Mutating a minibinder against an interleukin family protein

The target is an interleukin family protein from Laurasiatheria: MRSGLLFVTLSLAIAKLQQSSFAQSCYPRGTLSQAVDILYVKATWLKATIPEDRIKNIRLLKKKTKKLFMKNCRFQEQLLSFFMEDVFGQLQLQVCKEIDFVEDFHSLRQKLSRCISCVSSAREMKSITRLKRTFYEQIGNKGIYKAISELDILLSWIKQFLESIK

The starting binder is: DKKKDEKDDKDSSMKKFFKKKKRAMKKEFKKVLKKNPGKFSDHQKKELKEMYKSILKIILKFQQ

Modelled complex:
């Protein structure tokens, strides 16, 4: 009897503590910044594993695209979705699994969603359509390797965004 | 012997490639640690070092 009551009261106390966490605030900037730095290192390691002849001289993340990323929350959301769905969704590289890259990136994206205050839109932006066209026009796996080779650029943009929102 | 010469050239090129990749990966790891003094626990540093070693083994294996 008393043991069962103690379990119920402890379970209620744990649930109440979980309810008190804020769901609307941006994740702590320091924690996100550290997560980005770790992923940046891992992205440079992934880039080092790709033979240079599998990376064409066609940039996916152009300088103009950086400006959109910093200013436009719909572009931020759709670019992160492109990497999750189009790049990592088709990727079965053992190296990515060994370093938990996709899992860590997914976790970062979920935490970032609190910092990206956007009304969700189903309409794809032209800049995303153009990027996807460039990605999918690559022969074989060259598009995937190119996207992986530019993950350090993406993560540097995320880092700069986090610094801009104080 | 042409077959032996080709193997020796391939081994030397493979060692240069591996050494270059190892150096680049270590440089980026050290850079992040230097930028973030005291921000990584000993456990986190150990985990990252094990992942680094795991990738190096995979790179070496793919070159065989």
């Amino acid at each position: 009897m008393r043991s069962g009551l103690l379990f119920v009261t402890l379970s209620l106390a744990i649930a109440k503590l979980q309810q008190s966490s804020f769901a609307q605030s941006c994740y702590p900037r320091g924690t996100l910044s550290q997560a980005v730095d770790i992923l940046y290192v891992k992205a440079t390691w992934l880039k080092a594993t790709i033979p240079e002849d599998r990376i064409k001289n066609i940039r996916l993340l152009k300088k103009k695209t950086k400006k959109l990323f910093m200013k436009n929350c719909r572009f931020q959301e759709q670019l992160l979705s492109f990497f999750m769905e189009d790049v990592f969704g088709q990727l079965q590289l053992q190296v990515c699994k060994e370093i938990d890259f996709v899992e860590d990136f997914h976790s970062l994206r979920q935490k970032l969603s609190r910092c990206i205050s956007c009304v969700s839109s189903a309409r794809e932006m032209k800049s995303i359509t153009r990027l996807k066209r460039t990605f999918y026009e690559q022969i074989g796996n060259k598009g995937i390797y190119k996207a992986i080779s530019e993950l350090d650029i993406l993560l540097s943009w995320i880092k700069q965004f986090l610094e801009s929102i104080k | 012997d042409k077959k032996k010469d080709e193997k020796d050239d391939k081994d030397s090129s493979m060692k240069k490639f591996f050494k270059k990749k190892k150096r680049a990966m270590k440089k980026e790891f050290k850079k992040v640690l230097k930028k973030n003094p005291g921000k990584f626990s000993d456990h986190q540093k150990k985990e990252l070092k094990e992942m680094y070693k795991s990738i190096l083994k995979i790179i070496l294996k793919f070159q065989q």

Every structure here is modelled, and every gain, loss or tie in binding is a computed estimate rather than a measurement.

Consider Y52F in the starting binder. Is it predicted to raise, lower or preserve binding?

Result: Raises it. Binder residue 52, in the second helix, rests against the target's W45 both as tyrosine and as phenylalanine. Removing the hydroxyl may suit this nonpolar contact. The binder's I55 also reaches target T49, while its K21 leaves target A48. Y52F is carried forward into the best design so far.

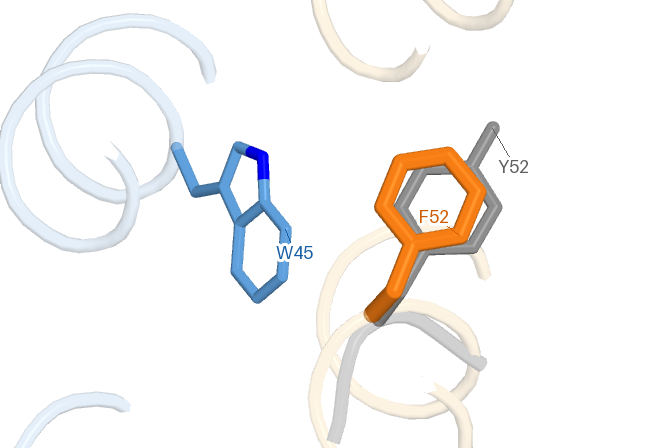
Y52F beside target W45, with the old side chain in gray, the new one in orange and target residues in blue. Dashes in these pictures mark polar contacts in a single prediction; the text follows the consensus of the predictions, so the two can differ.

Is the I58L + I59W variant expected to keep, gain or lose binding relative to the best design so far?

Result: Likely to lose binding. In the second helix, L58 retains isoleucine's contact with target V95 and adds E98. I59 lay against target A48 and T49, whereas W59 touches T49 and hydrogen-bonds to the A48 backbone. These contacts do not explain the loss, and neither mutation can be singled out.

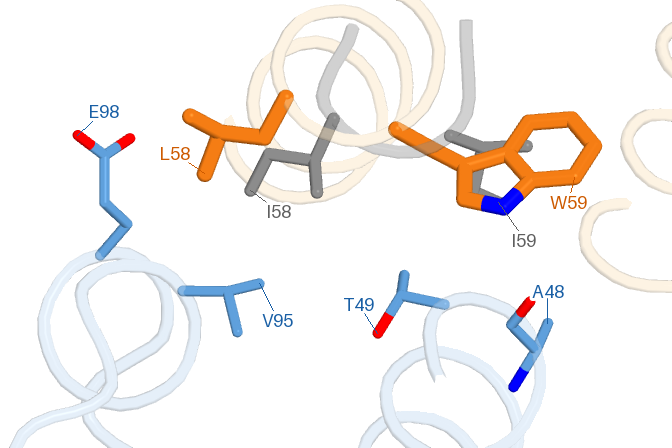
I58L + I59W with target A48, T49, V95 and E98.

Is M51R predicted to be affinity-enhancing, affinity-reducing or affinity-neutral?

Result: Affinity-reducing. The binder's M51, in the second helix, lies against target I99 and D100. With arginine, the complex cannot be modelled reliably. A charged group may be a poor partner for nonpolar I99, even with an acidic residue next door.

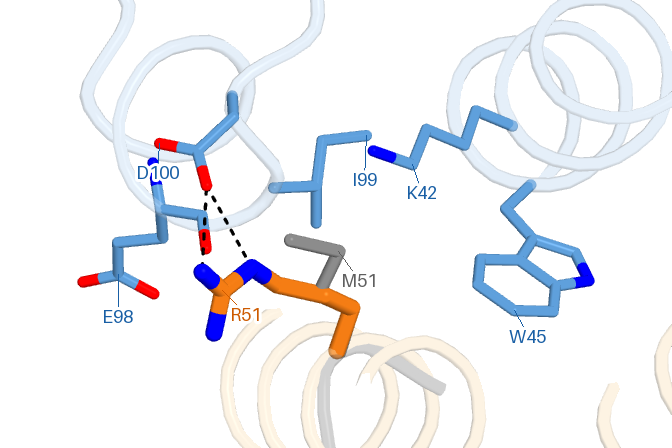
M51R with target K42, W45, E98, I99 and D100.

Consider V32L + L48Y. Does modelled binding rise, fall or hold?

Result: It rises. In the first helix, L32 keeps valine's contacts with target D37 and V41 and extends to I38. In the second, L48 only grazed the target, but Y48 settles against its I38 and K42. The larger side chains probably fill spare room, though their shares of the gain are unknown. Both mutations are kept, despite the loss of a backbone hydrogen bond from binder K39 to target Q34.

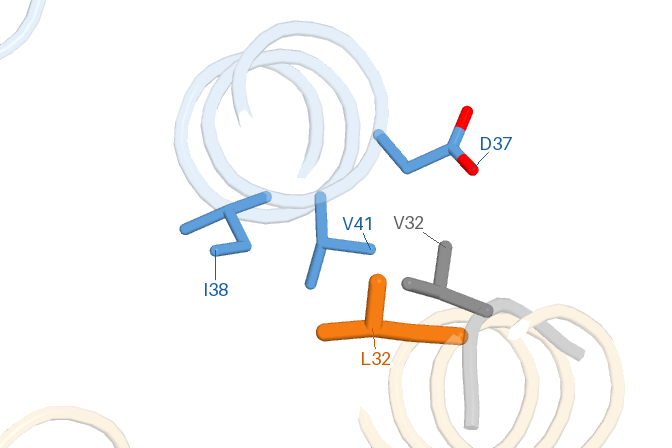
V32L with target D37, I38 and V41.

Would you expect M51D + F52Y to keep, gain or lose binding?

Result: Likely to lose a great deal. M51 and F52 covered target I99 and W45, respectively, and the variant has no dependable placement. Restoring tyrosine undoes an earlier gain, and aspartate may add a penalty by bringing negative charge near the target's E98 and D100.

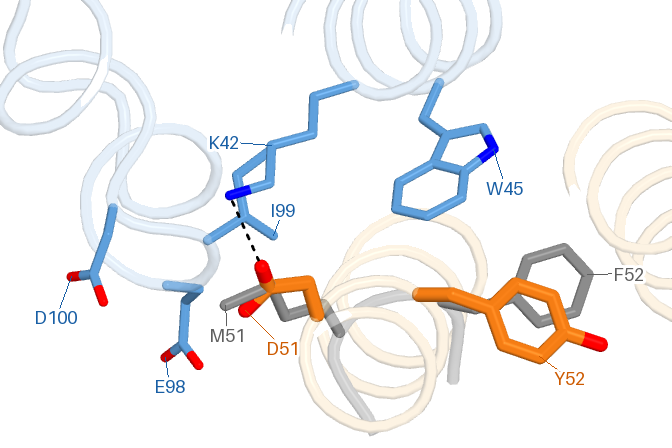
M51D + F52Y with target K42, W45, E98, I99 and D100.

Categorise the prediction for N36Q + I55L: affinity-enhancing, affinity-reducing or affinity-neutral?

Result: Strongly affinity-reducing. N36, in the binder's loop, hydrogen-bonded to target D37, while I55, in the second helix, nestled among target W45, T49, V95 and I99. No trustworthy model of the new complex emerges. Both swaps are conservative, but a longer amide or a shifted branch could spoil a close fit.

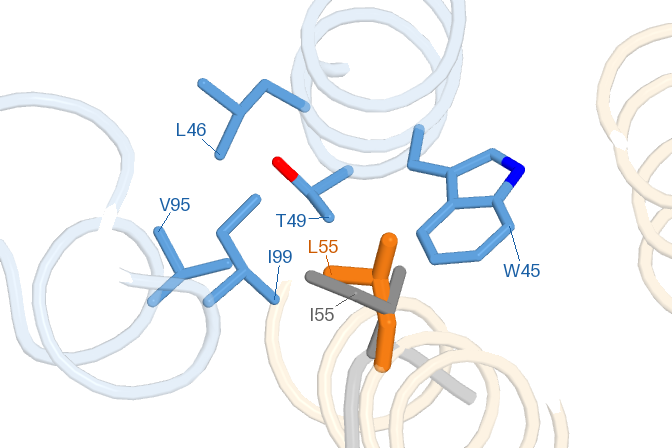
I55L, with the variant overlaid on the earlier design's pose, among target W45, L46, T49, V95 and I99.

Consider K21I + F52H. Is binding predicted to go up, go down or stay level?

Result: It goes down sharply. K21, in the first helix, touched target A48, and F52 touched target W45. The variant's position on the target is uncertain. Histidine's smaller, more polar ring plausibly suits W45 less well, although K21I may also contribute.

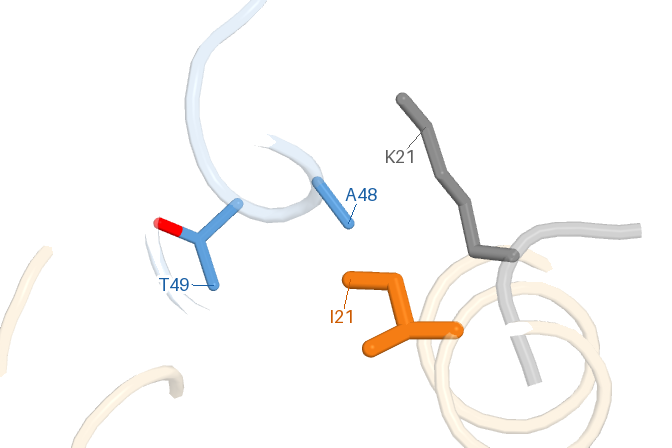
K21I with target A48 and T49.

Is the E28M variant expected to keep, gain or lose binding?

Result: Likely to lose much of it. Methionine lies against target V41 and T44, just as this first-helix glutamate did, and the binder's K21 gains a hydrogen bond to the backbone of target A48. Nothing in these contacts accounts for so large a drop.

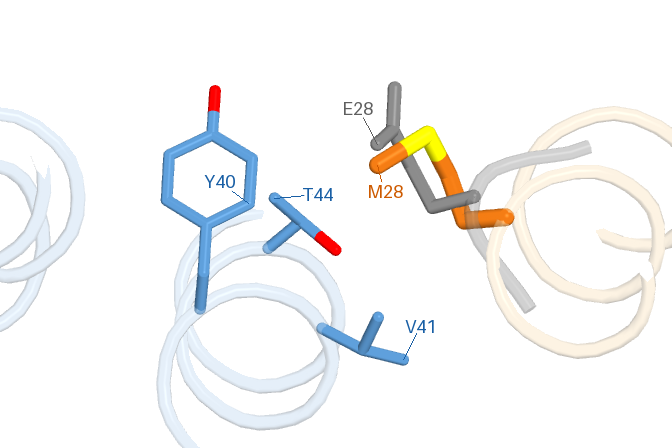
E28M with target Y40, V41 and T44.

How would you categorise the predicted effect of D11A on affinity?

Result: Affinity-neutral. Neither side chain makes a lasting contact with the target from this early part of the first helix, which probably explains the indifference. The mutation is not kept.

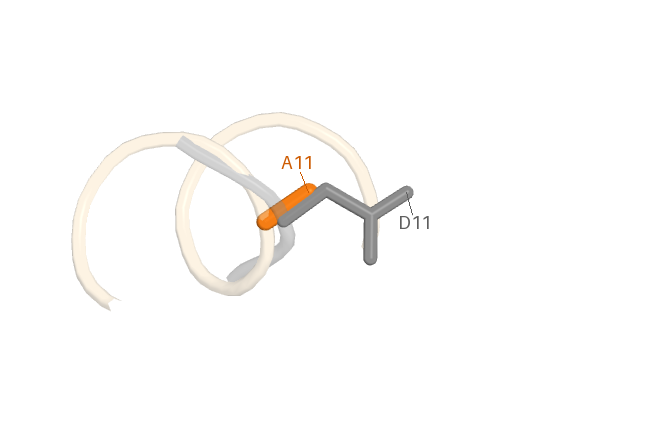
D11A, with no target residue near enough to be drawn.

Consider N36Y + F62I. Does the pair raise, lower or preserve predicted binding?

Result: Raises it. In the loop, Y36 retains asparagine's hydrogen bond to target D37, bonds to the backbone of S33 and Q34, and lays its ring against Q34 and D37. Tyrosine offers both a broad surface and a polar tip, which seems to suit this polar patch. I62 reaches target T49, whereas F62 had no stable contact. The binder's K35 also forms a salt bridge with target D37, though it comes near the like-charged K159 of the target. The credit cannot be divided, and both mutations join the best design so far.

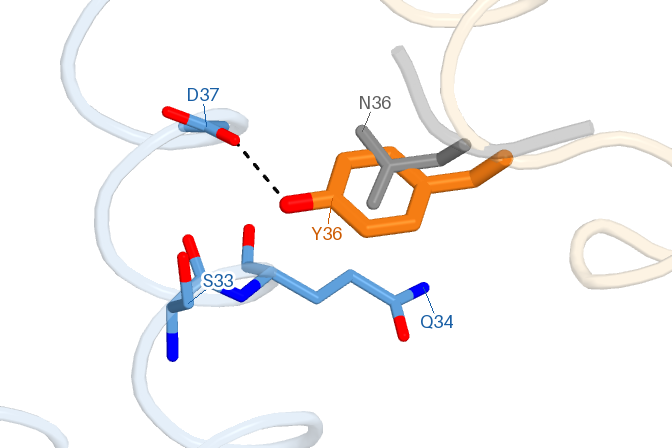
N36Y with target S33, Q34 and D37.

Should we expect Y48W to keep, gain or lose binding?

Result: Likely to keep it. Tryptophan holds on to target I38 but gives up tyrosine's contact with K42. Either aromatic ring appears adequate here, and Y48 stays.

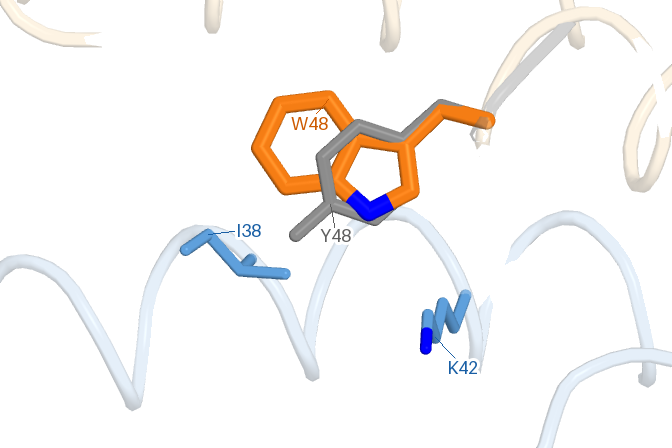
Y48W with target I38 and K42.

Categorise K21L + I58F: is it predicted to enhance affinity, reduce it or be neutral?

Result: Affinity-reducing. L21 touches target A48 as lysine did, and F58 touches target T49 and V95 as isoleucine did. Elsewhere, binder E28 leaves target T44, while binder M51 and I55 pick up target D100 and V95. The binder may shift to accommodate the ring, but the contacts give no clear cause.

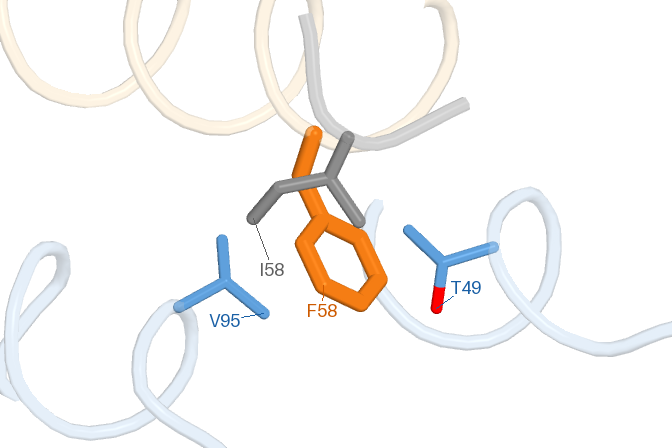
I58F with target T49 and V95.

Consider M51F + F52M. Does computed binding rise, fall or hold?

Result: It falls steeply. Where M51 touched target I99, F51 also reaches K42, W45 and L46, and M52 remains against W45. However, the first helix loses contacts, with binder M25 leaving target A48 and binder E28 leaving target T44. Moving the ring from position 52 to 51 may unsettle the wider fit, so more local contact need not help.

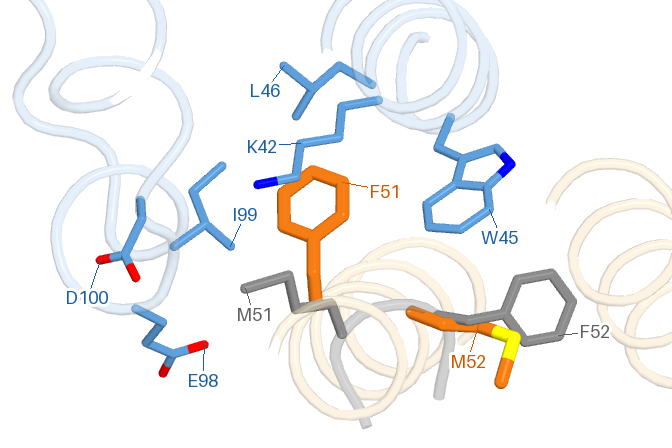
M51F + F52M with target K42, W45, L46, E98, I99 and D100.

Is the M51Q variant expected to keep, gain or lose binding?

Result: Likely to lose binding. Glutamine stays against target I99 and adds hydrogen bonds to K42, D100 and the I99 backbone. Yet binder E47 now lies near the like-charged target D100, binder M25 loses its backbone bond to target W45 and its contact with A48, and binder E28 leaves target V41. The new bonds may not repay these losses or the cost of stripping water from an amide.

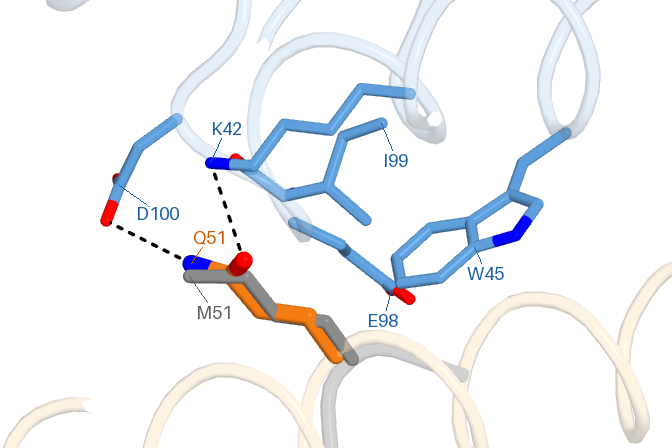
M51Q with target K42, W45, E98, I99 and D100.

Is Y36A + I62V predicted to be affinity-enhancing, affinity-reducing or affinity-neutral?

Result: Strongly affinity-reducing. A36 gives up tyrosine's hold on target S33, Q34 and D37, and V62 no longer reaches target T49. The salt bridge from binder K35 to target D37 also disappears. Both side chains are probably too short, which supports the value of the pair without separating their roles.

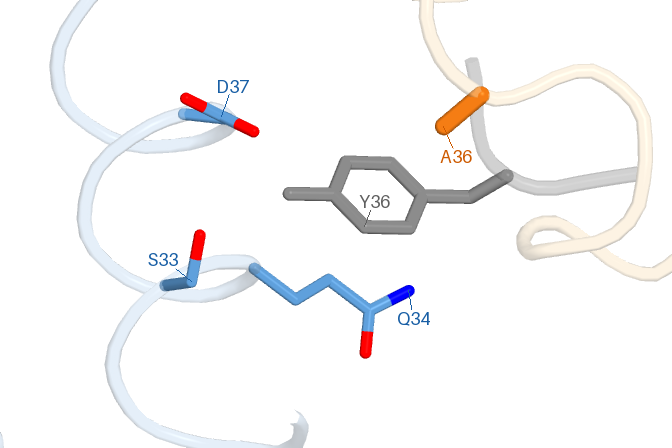
Y36A with target S33, Q34 and D37.

Consider D9E. Is it predicted to raise, lower or preserve binding?

Result: Preserves it. The mutation retains the charge at a first-helix position that has no persistent target contact before or after. Binder I55 regains a contact with target V95, to no evident benefit, and D9 stays.

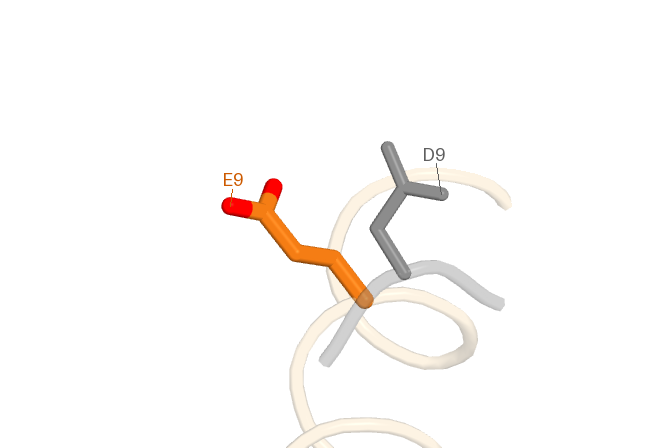
D9E, with no target residue within drawing range.

Would you expect E28A + M51Q to keep, gain or lose binding?

Result: Likely to lose binding. A28 only brushes target V41, where glutamate lay against V41 and T44. Q51 again touches target I99 and hydrogen-bonds to its backbone and to K42, with binder E47 near target D100. M51Q alone gave a similar decline, so shortening residue 28 has no clear cost of its own.

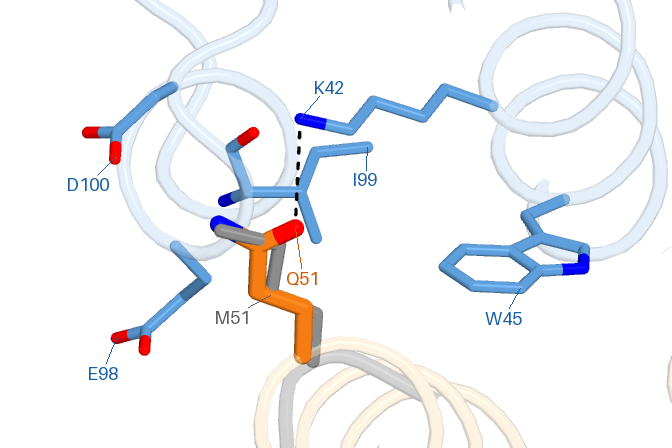
M51Q from the E28A + M51Q variant, with target K42, W45, E98, I99 and D100.

Categorise the prediction for D5L + M51Q: enhancing, reducing or neutral?

Result: Affinity-reducing. Binder residue 5 has no regular target contact as either aspartate or leucine. Q51 repeats its hydrogen bonds to target K42, I99 and D100, binder E47 again approaches target D100, and binder E28 leaves target V41 and T44. Given its effect alone, M51Q is the probable cause.

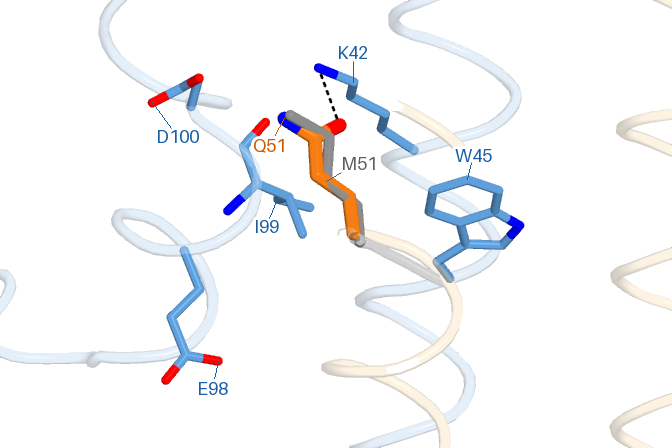
M51Q from the D5L + M51Q variant, with target K42, W45, E98, I99 and D100.

Consider L32D. Does modelled binding go up, go down or stay level?

Result: It goes down sharply. L32 fitted against target D37, I38 and V41, and with aspartate no reliable bound arrangement is found. The mutation probably removes hydrophobic packing while placing a negative charge beside that of D37.

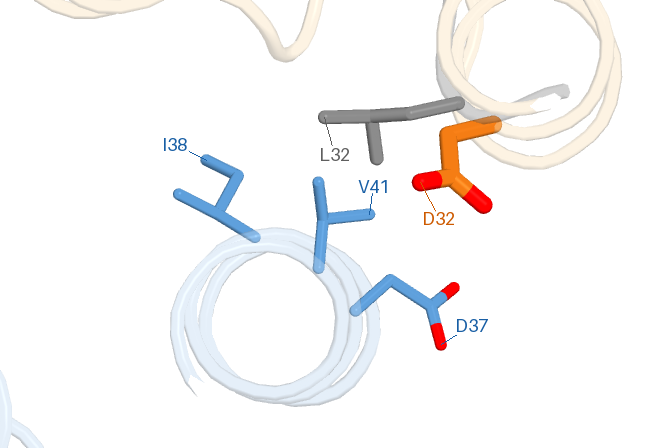
L32D, with the variant overlaid on the earlier design's pose, beside target D37, I38 and V41.

The best design overall carries V32L + N36Y + L48Y + Y52F + F62I. It has a confidently modelled interface and is predicted to bind far better than the starting binder.

Its sequence is: DKKKDEKDDKDSSMKKFFKKKKRAMKKEFKKLLKKYPGKFSDHQKKEYKEMFKSILKIILKIQQ

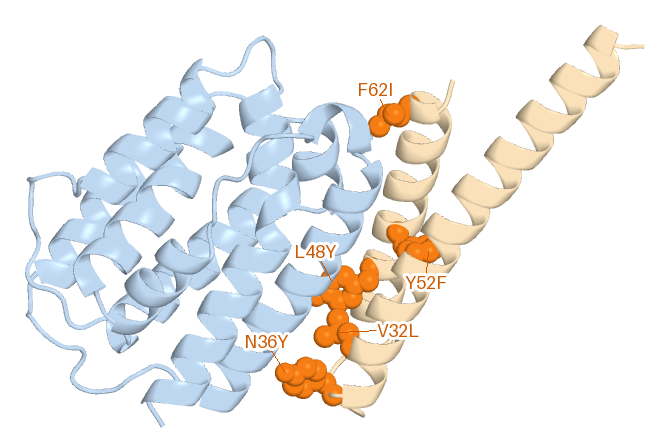
The final complex, with the target in pale blue, the binder in pale orange and side chains that differ from the start as orange spheres.

For this target, the predictions favor well-fitted, mostly nonpolar side chains along both binder helices. Target W45 is met by binder M25, F29, F52 and I55, with phenylalanine preferred to tyrosine at 52. Target I38 and V41 suit leucine at binder position 32, with tyrosine or tryptophan at 48 also covering I38. The surface from target A48 and T49 to V95 and I99 is served by isoleucines at binder positions 55, 58, 59 and 62, although these were changed only in combinations. Beside target I99, methionine is the favored residue at binder position 51.

Polar contacts are favored around target S33, Q34 and D37, where binder Y36 combines hydrogen bonds with ring packing and binder K35 supplies a salt bridge. Binder positions 9 and 11 appear to offer little. The predictions argue against aspartate at 32, methionine at 28, charged or amide side chains at 51, and shrinking 36 and 62 together. They also caution against adding bulk or hydrogen bonds at one site when contacts elsewhere are lost in exchange.